Designing a nanobody against a Bola-like protein

The target is a eukaryotic Bola-like protein with this sequence: MGVTKEGVEETLKAKLTPTHLVVIDTSGGCGASFDIEIASSNFEGKRLLERHRLVNAALAEELKDIHALSIRKALTPKQWEEQHPAPENLATA

The starting nanobody, numbered sequentially along its chain, is: EVQLVESGGGVVQPGGSLRLSCAASGFTLSDYYMHWVRQAPGKGPEWVSSILRYTGRTLYADSVKGRFTISRDNSKNTLYLQMNSLRPEDTALYYCARTQYYYSSPSEILRNFDYSSQGTLVTVSS

Here is the predicted structure of the unmutated complex.
């Protein structure tokens, strides 16, 4: 199957310039389904449905070959920072 | 042109204090995630502290928590690291760095700077 996690990441980075992005292939590597967590300033002032539409629009070509897409988080960068307070493993070098 | 120029390093006795400055030009500090990193002689880089772009929250490595304070002065476009109660193990080259992306772990922060300063040496010795 043609869609890769890395390809989805590249497209979202190019079109939405996120400050945080996680893409998980939930189809065992086949590229048929993905979960997405994304933080982008492009979501400022937009309701959740509008944010999901921006993600879907950015992935319009990939969605032709994807069976399922779940947007688990679509947050502004400020919302992301408020919900994710610290890096882990601060004690390791 | 993006530049980060640091200053304030030097030699200090254990228990002493230093304040490091990192002056930014070519970009606005508050538009980026800003970090302090240090590298002791013969060792790999160690993340020290960050100030978050949107909330201004400050984060610290456990080894410096309670002794070091990161801050920024947006009117001077300058990042600071106040270092108190210095110890010999704090001896290192200190540099500042920026990222556009929020990274959730120190190792990702360390690998993904788009710009960093050249560094200023801090030596803590009797």
């Amino acid at each position: 199957m043609g869609v890769t996690k890395e390809g989805v990441e590249e497209t979202l980075k190019a079109k939405l310039t996120p400050t945080h992005l996680v893409v998980i292939d939930t189809s065992g590597g086949c590229g048929a389904s993905f979960d997405i967590e994304i933080a982008s300033s492009n979501f400022e002032g937009k309701r959740l449905l509008e944010r999901h539409r921006l993600v879907n629009a950015a992935l319009a070509e990939e969605l032709k070959d994807i069976h399922a897409l779940s947007i688990r988080k679509a947050l502004t960068p400020k919302q992301w920072e408020e919900q994710h307070p610290a890096p882990e493993n601060l004690a390791t070098a | 042109e993006v530049q980060l120029v640091e200053s304030g390093g030097g030699v200090v006795q254990p228990g002493g204090s230093l304040r490091l400055s990192c002056a930014a030009s070519g970009f606005t500090l508050s538009d980026y995630y800003m970090h302090w990193v240090r590298q002791a002689p013969g060792k790999g880089p160690e993340w020290v502290s960050s100030i978050l772009r949107y909330t201004g929250r400050t984060l610290y490595a456990d080894s410096v928590k309670g002794r070091f304070t990161i801050s920024r002065d947006n009117s001077k476009n300058t990042l600071y690291l106040q270092m108190n109660s210095l110890r010999p193990e704090d001896t290192a080259l200190y540099y500042c760095a920026r990222t556009q992306y929020y990274y959730s772990s120190p190792s990702e922060i360390l690998r993904n700077f788009d710009y960093s300063s050249q560094g200023t040496l801090v030596t803590v010795s009797s």

Every structure and every verdict on binding here comes from a computed prediction, not a measurement.

Step 1 makes the binder changes Leu59Ser and Ile109Tyr, and scores level with the starting design, which remains the baseline. Leu59 rests against target Pro87, while Ile109 has no consistent partner. The model cannot place the variant reliably, so contacts do not explain the tie.

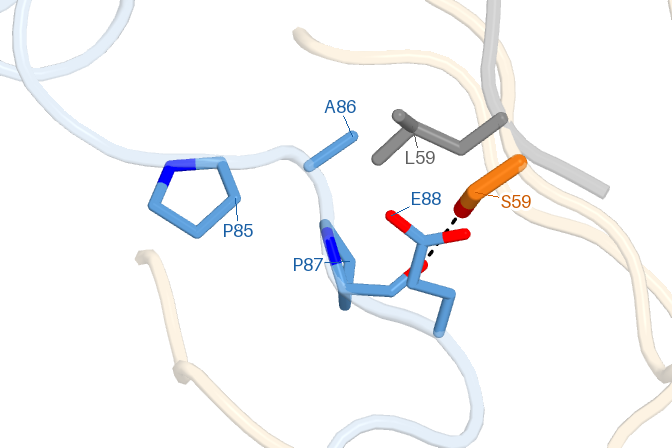
Leu59Ser, with the old side chain in gray, the new one in orange and target residues Pro85 to Glu88 in blue. In every panel, a dashed line is a polar contact in that particular model; the description keeps to bonds found in a majority of the models.

Step 2 pairs Leu52Met with Arg53Ser and scores below the baseline. Leu52 lies against Glu81 on a target helix, and Arg53 grazes target Thr19 and Glu81. The variant's pose is uncertain, but flexible methionine may fit less well, or a positive charge near the glutamate may be missed.

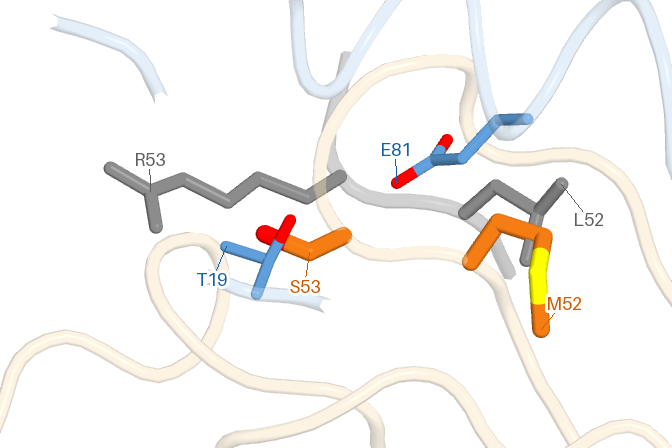
Leu52Met and Arg53Ser beside target Thr19 and Glu81.

In step 3, Ser30Glu and Leu52Arg make binding less likely, by the model. Ser30 has no regular contact to lose. Arginine at 52 could in principle pair with target Glu81, but no dependable pose supports this, and it may be too long for the space leucine fills.

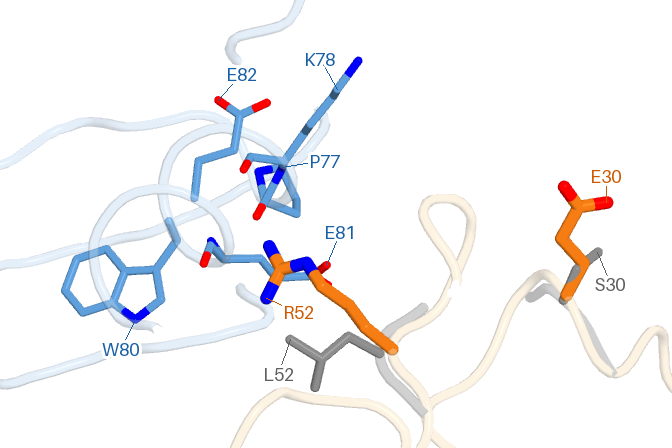
Leu52Arg and Ser30Glu, laid onto the earlier design's pose, with target Lys78, Trp80 and Glu81.

Step 4, Tyr33Lys with Tyr101Leu, scores below the baseline. Tyr33 touches target Thr19 and hydrogen-bonds to Glu81. Tyr101 lies along target Pro18 to Leu21, mostly a strand, and hydrogen-bonds to the Leu21 backbone. The new contacts are unresolved, and losing either ring could account for the drop.

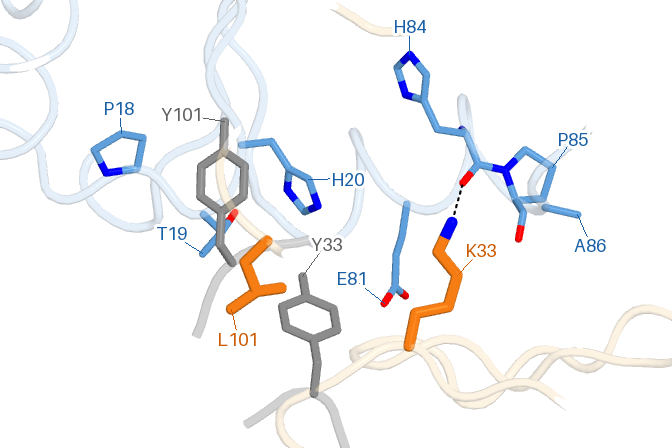
Tyr101Leu and Tyr33Lys with target Thr19, His20 and Glu81.

Step 5 brings Arg57His and Tyr101His, and the model finds binding less likely. Arg57 reaches the backbone of target Glu81 and leans on Pro85. Histidine is shorter than either residue it replaces and may fall short of their hydrogen-bond partners, though there is no reliable pose to check.

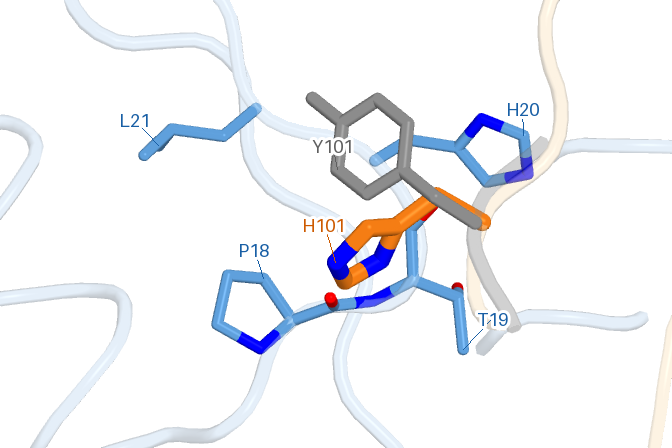
Tyr101His beside target Pro18 to Leu21.

Step 6 combines Tyr102Ala with Pro106Ile and scores above the baseline. Ala102 gives up the tyrosine's hydrogen bond to the target His84 backbone, but keeps the backbone pairing with Thr19 and the contact with Trp80, and its backbone gains a bond to His20. Where Pro106 touches only target Leu90, Ile106 lies along the loop from Pro87 to Asn89 and pairs backbones with Glu88. Unlike proline, isoleucine has a backbone NH to donate, which may help this pairing.

The whole pose shifts as well. Binder Trp47 and Ile109 meet target Pro87, Thr55 meets target Lys78, and Arg57 leaves target Pro85. Neither change can be credited alone, and both enter the new baseline.

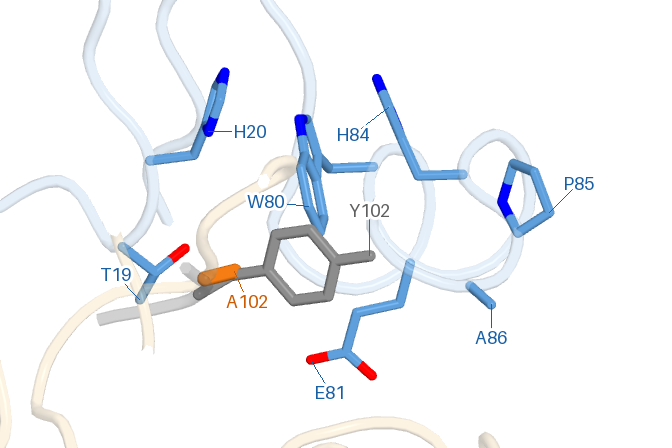
Tyr102Ala with target Thr19, His20, Trp80 and His84.

With Tyr33Leu and Ile106Glu, step 7 scores far below the baseline. Leucine cannot supply Tyr33's hydrogen bond to target Glu81, and glutamate at 106 would put a negative charge near target Glu88. Both are plausible costs, but the variant has no trustworthy pose.

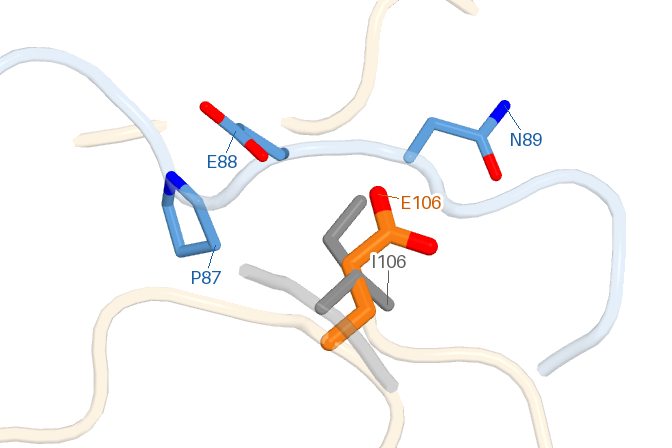
Ile106Glu beside target Pro87, Glu88 and Asn89.

Step 8 introduces Tyr54Val and Tyr103Leu, making binding far less likely by the model. Tyr54 spans target Thr19 on the strand and Pro77, Lys78 and Glu81 on the helix, whereas Tyr103 only brushes target Trp80 and Pro87. Valine is probably too small for that span, although the new arrangement is uncertain.

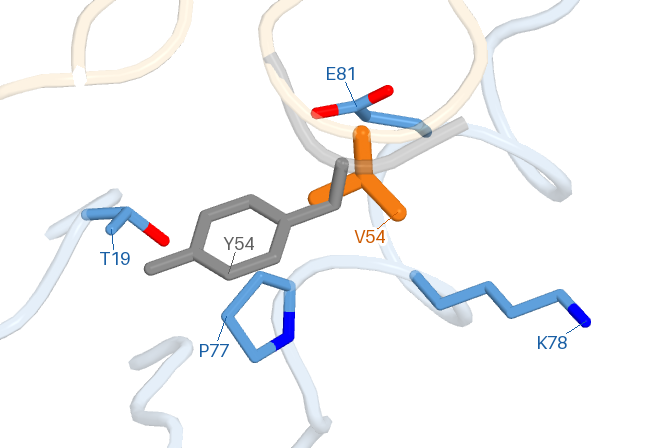
Tyr54Val with target Thr19, Pro77, Lys78 and Glu81.

Step 9 makes Arg53Gly and the reversal Ala102Tyr, and the result scores far below the baseline. The model settles on no clear pose. Tyrosine may no longer fit near target Thr19 and Trp80 in the shifted interface, or glycine may loosen the binder loop that carries Tyr54.

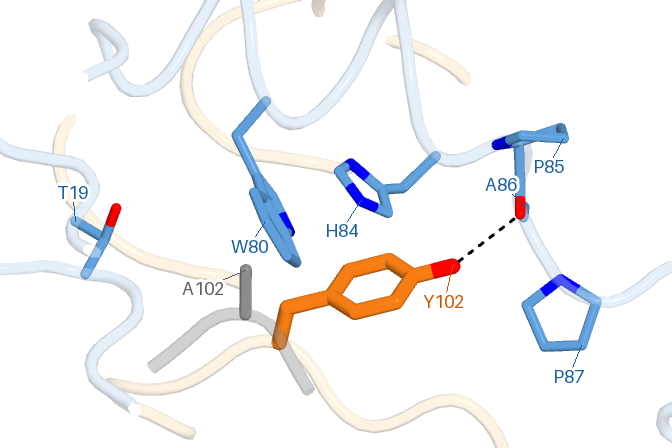
Ala102Tyr with target Thr19, Trp80 and His84 to Pro87.

Tyr54Ile and Tyr101Val, in step 10, also score far below the baseline. In that baseline, Tyr101 touches target Lys13, Pro18 and Thr19, and Tyr54 bridges strand and helix. Two short, branched side chains may lack the necessary reach, but their contacts cannot be assigned.

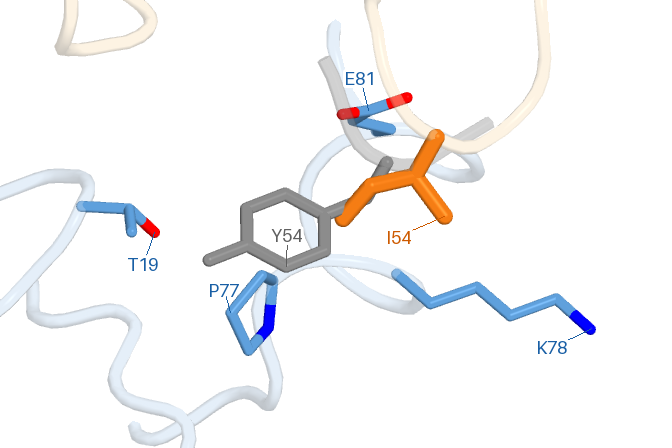
Tyr54Ile beside target Thr19, Pro77, Lys78 and Glu81.

Step 11 joins Tyr54Val to Ala102Gln, and binding is predicted to be less likely. Val54 keeps target Lys78 and Glu81 but loses Thr19 and Pro77, consistent with its smaller size. Gln102 retains both backbone hydrogen bonds while trading target Trp80 for Glu81. Nearby, the Arg53 backbone gains a bond to target Glu81, Arg57 loses its bond to that residue, and Thr55 leaves target Lys78.

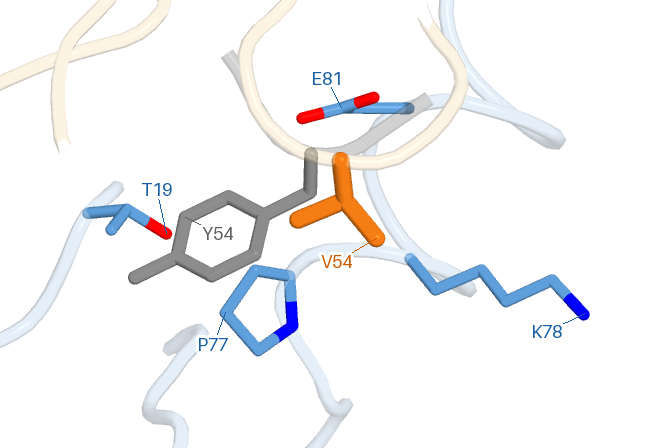
Tyr54Val near target Thr19, Pro77, Lys78 and Glu81.

Step 12, Tyr54Leu with Leu59Phe, scores below the baseline. Leu54 holds the target helix but loses Thr19. Phe59 covers target His84 to Pro87, where leucine meets only Ala86, and Leu52 gains target His84. However, Ala102 loses its backbone bonds to target Thr19 and His20. Extra contact with the loop apparently fails to make up for the losses at the strand.

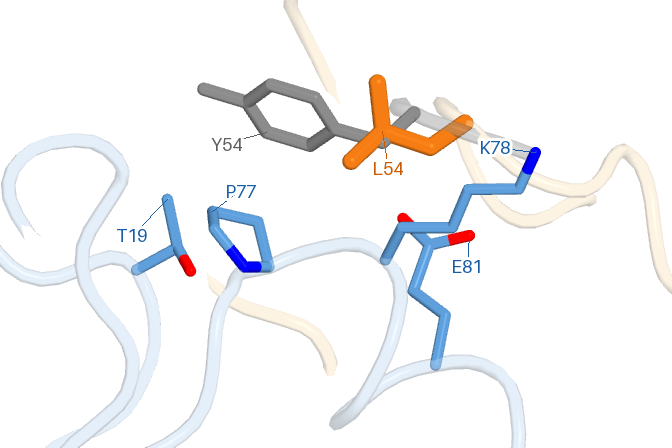
Tyr54Leu with target Thr19, Pro77, Lys78 and Glu81.

In step 13, Arg53Leu and Ala102Asp leave the design less likely to bind, by the model. Leu53 only skims target Glu81. Asp102 keeps the backbone pairing with target Thr19, but loses the His20 bond and the Trp80 contact and sits close to Glu81. Repulsion between the two carboxylates is a likely cost, even though binder Tyr101 gains contact with target His20.

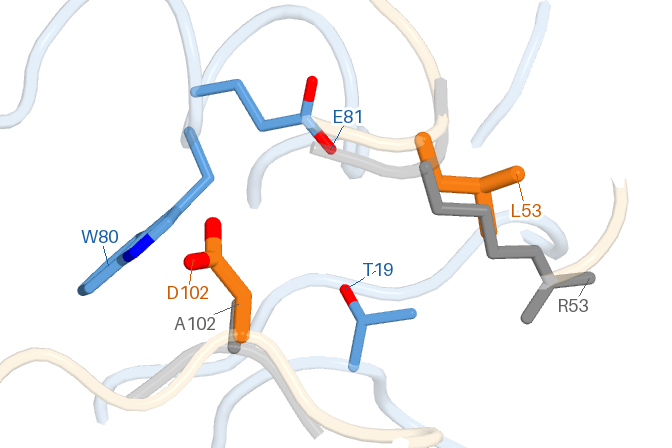
Ala102Asp and Arg53Leu with target Thr19, Trp80 and Glu81.

Step 14 tries Arg53Leu with Ser104Met and scores below the baseline. Met104 preserves serine's backbone pairing with target Glu88 and adds contacts with His20, Trp80 and His84, while position 53 loses only a faint touch on target Thr19. These contacts do not explain the drop. Removing arginine's charge near target Glu81 is one possible cause.

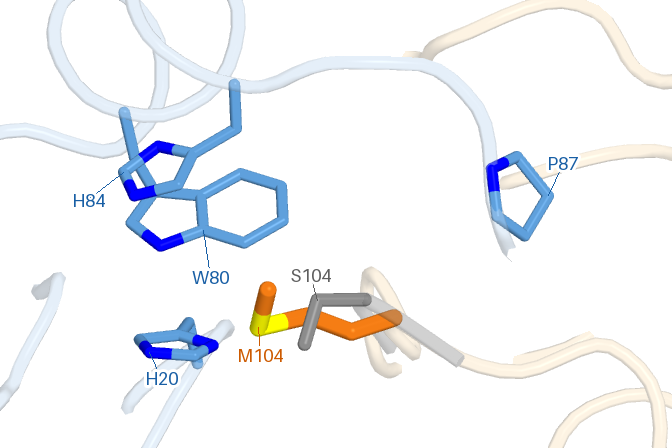
Ser104Met among target His20, Trp80, His84 and Pro87.

Step 15 tries Tyr101Met with Phe113Leu and scores far above the baseline. Where Tyr101 touches target Lys13, Pro18 and Thr19, Met101 follows the strand along Thr19, His20 and Leu21. Its flexible, unbranched, nonpolar side chain may mould to that surface better. Binder Tyr54 loses contact with target Lys78. Position 113 has no lasting target contact before or after, which points toward Met101, but an indirect effect of Leu113 remains possible. Both changes join the baseline.

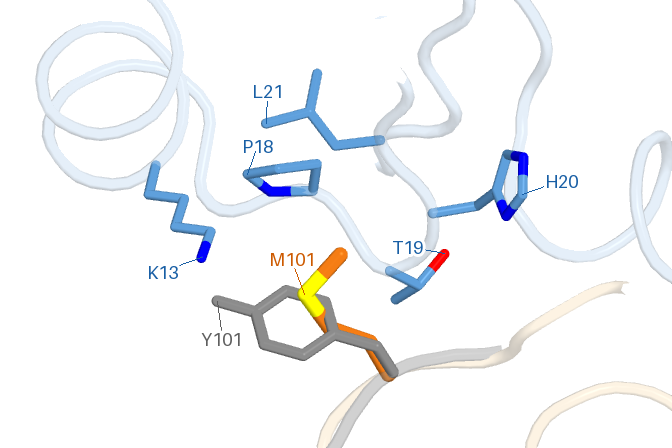
Tyr101Met with target Lys13 and Pro18 to Leu21.

Step 16 introduces Arg53Gly and Ser105Gly, and the model rates binding far less likely. Ser105 rests on target Leu90, and Arg53 is at the fringe of the interface. With no firm pose for the variant, one tentative reading is that the glycines make two binding loops too mobile.

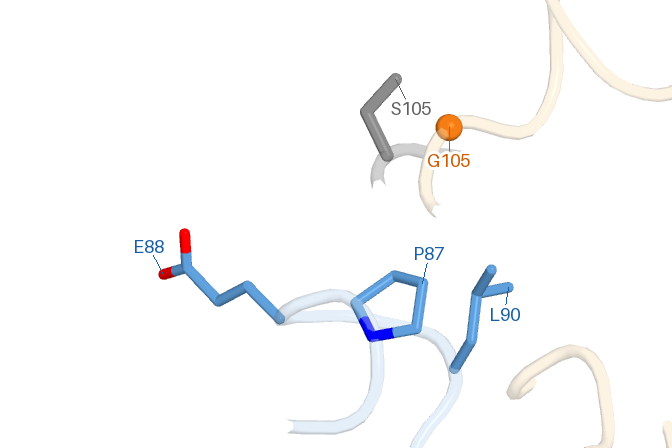
Ser105Gly beside target Pro87, Glu88 and Leu90.

Tyr33His and Tyr54Thr, in step 17, score far below the baseline. Each tyrosine touches both target Thr19 and Glu81, linking strand and helix. The smaller replacements probably cannot bridge that distance, though their placement is uncertain.

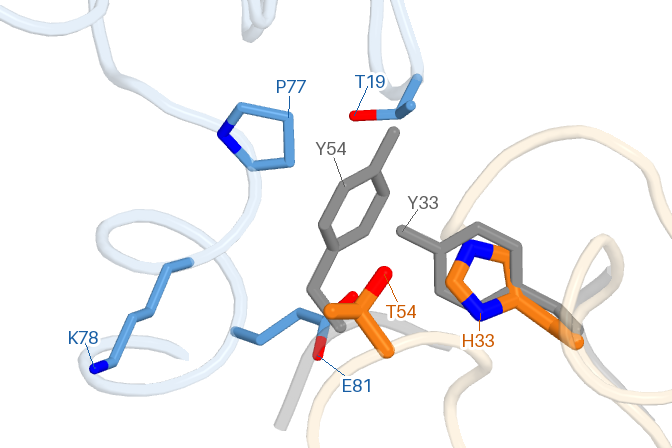
Tyr54Thr and Tyr33His, laid onto the earlier design's pose, with target Thr19, Pro77, Lys78 and Glu81.

Step 18 makes two reversals, Met101Tyr and Ile106Pro, and scores far below the baseline. Tyr101 returns to target Lys13, Pro18 and Thr19, leaving His20 and Leu21. Pro106 touches only target Leu90, and both it and Ser104 lack the backbone pairing with target Glu88. Tyr33 also loses target Thr19, and Ser105 loses target Leu90. Ala102 and Leu113 are still present, so they are not enough to sustain the predicted gains.

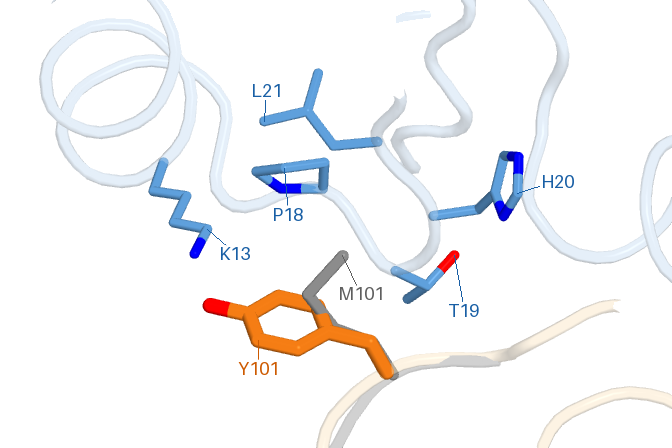
Met101Tyr with target Lys13 and Pro18 to Leu21.

Step 19 pairs Arg53His with Ile106Asn, and binding is less likely by the model. His53 makes only glancing contact with target Glu81. Asn106 keeps the backbone bond to target Glu88 and still touches Pro87 and Asn89, but no longer nestles against Glu88. A nonpolar side chain may therefore add something beyond the backbone bond, although the loss of Arg53 could also be responsible.

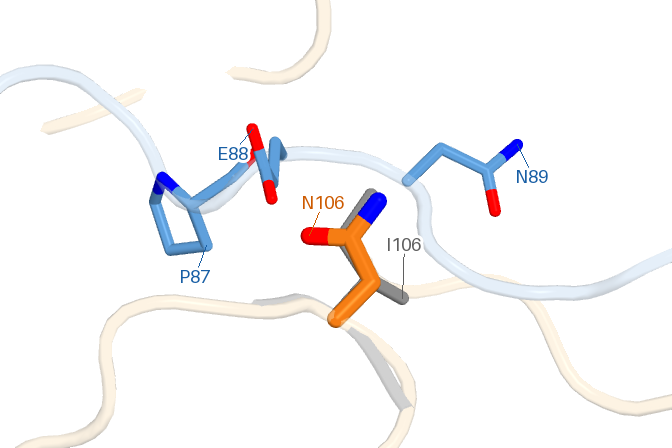
Ile106Asn beside target Pro87, Glu88 and Asn89.

The best design overall comes from step 15 and carries Tyr101Met, Tyr102Ala, Pro106Ile and Phe113Leu. It scores far above the start, and the model has moderate confidence in its interface. Its sequence is: EVQLVESGGGVVQPGGSLRLSCAASGFTLSDYYMHWVRQAPGKGPEWVSSILRYTGRTLYADSVKGRFTISRDNSKNTLYLQMNSLRPEDTALYYCARTQMAYSSISEILRNLDYSSQGTLVTVSS

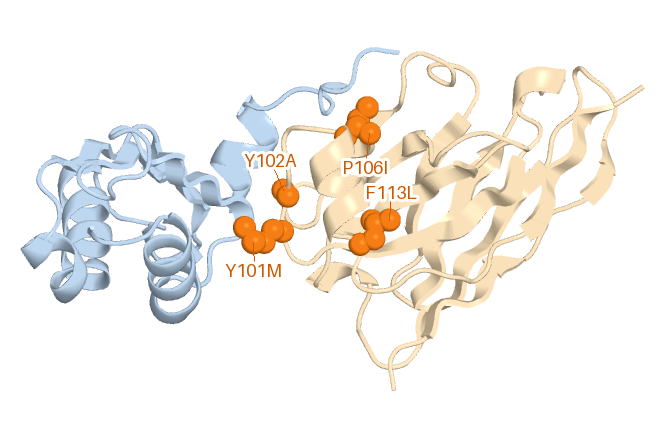
The whole final complex, with the target in pale blue, the binder in pale orange and side chains that differ from the start as orange spheres.

The predictions favor a binder that holds three parts of this target together: the strand from Thr19 to Leu21, the helix around Glu81 and the loop from Pro87 to Leu90. Because the changes come in pairs, preferences at single positions are inferences.

At the strand, the model favors flexible, nonpolar methionine at binder position 101 and small alanine at 102, whose backbone bonds to target Thr19 and His20. At the helix, it favors tyrosines at 33 and 54, long enough to reach the strand as well, with Leu52, Thr55 and Arg57 gathered around target Glu81. Arg53 seems worth keeping despite its slight contact, since every variant that replaces it scores lower. At the loop, the model favors nonpolar isoleucine at 106 and backbone bonds from 104 and 106 to target Glu88, supported by Trp47 and Ile109 against target Pro87.

The predictions argue against smaller side chains at binder positions 33 and 54, acidic ones at 102 or 106 near the target's glutamates, glycine at 53 or 105, and proline at 106. They also give no reward here for extra side-chain contact that comes with losing backbone hydrogen bonds to the strand.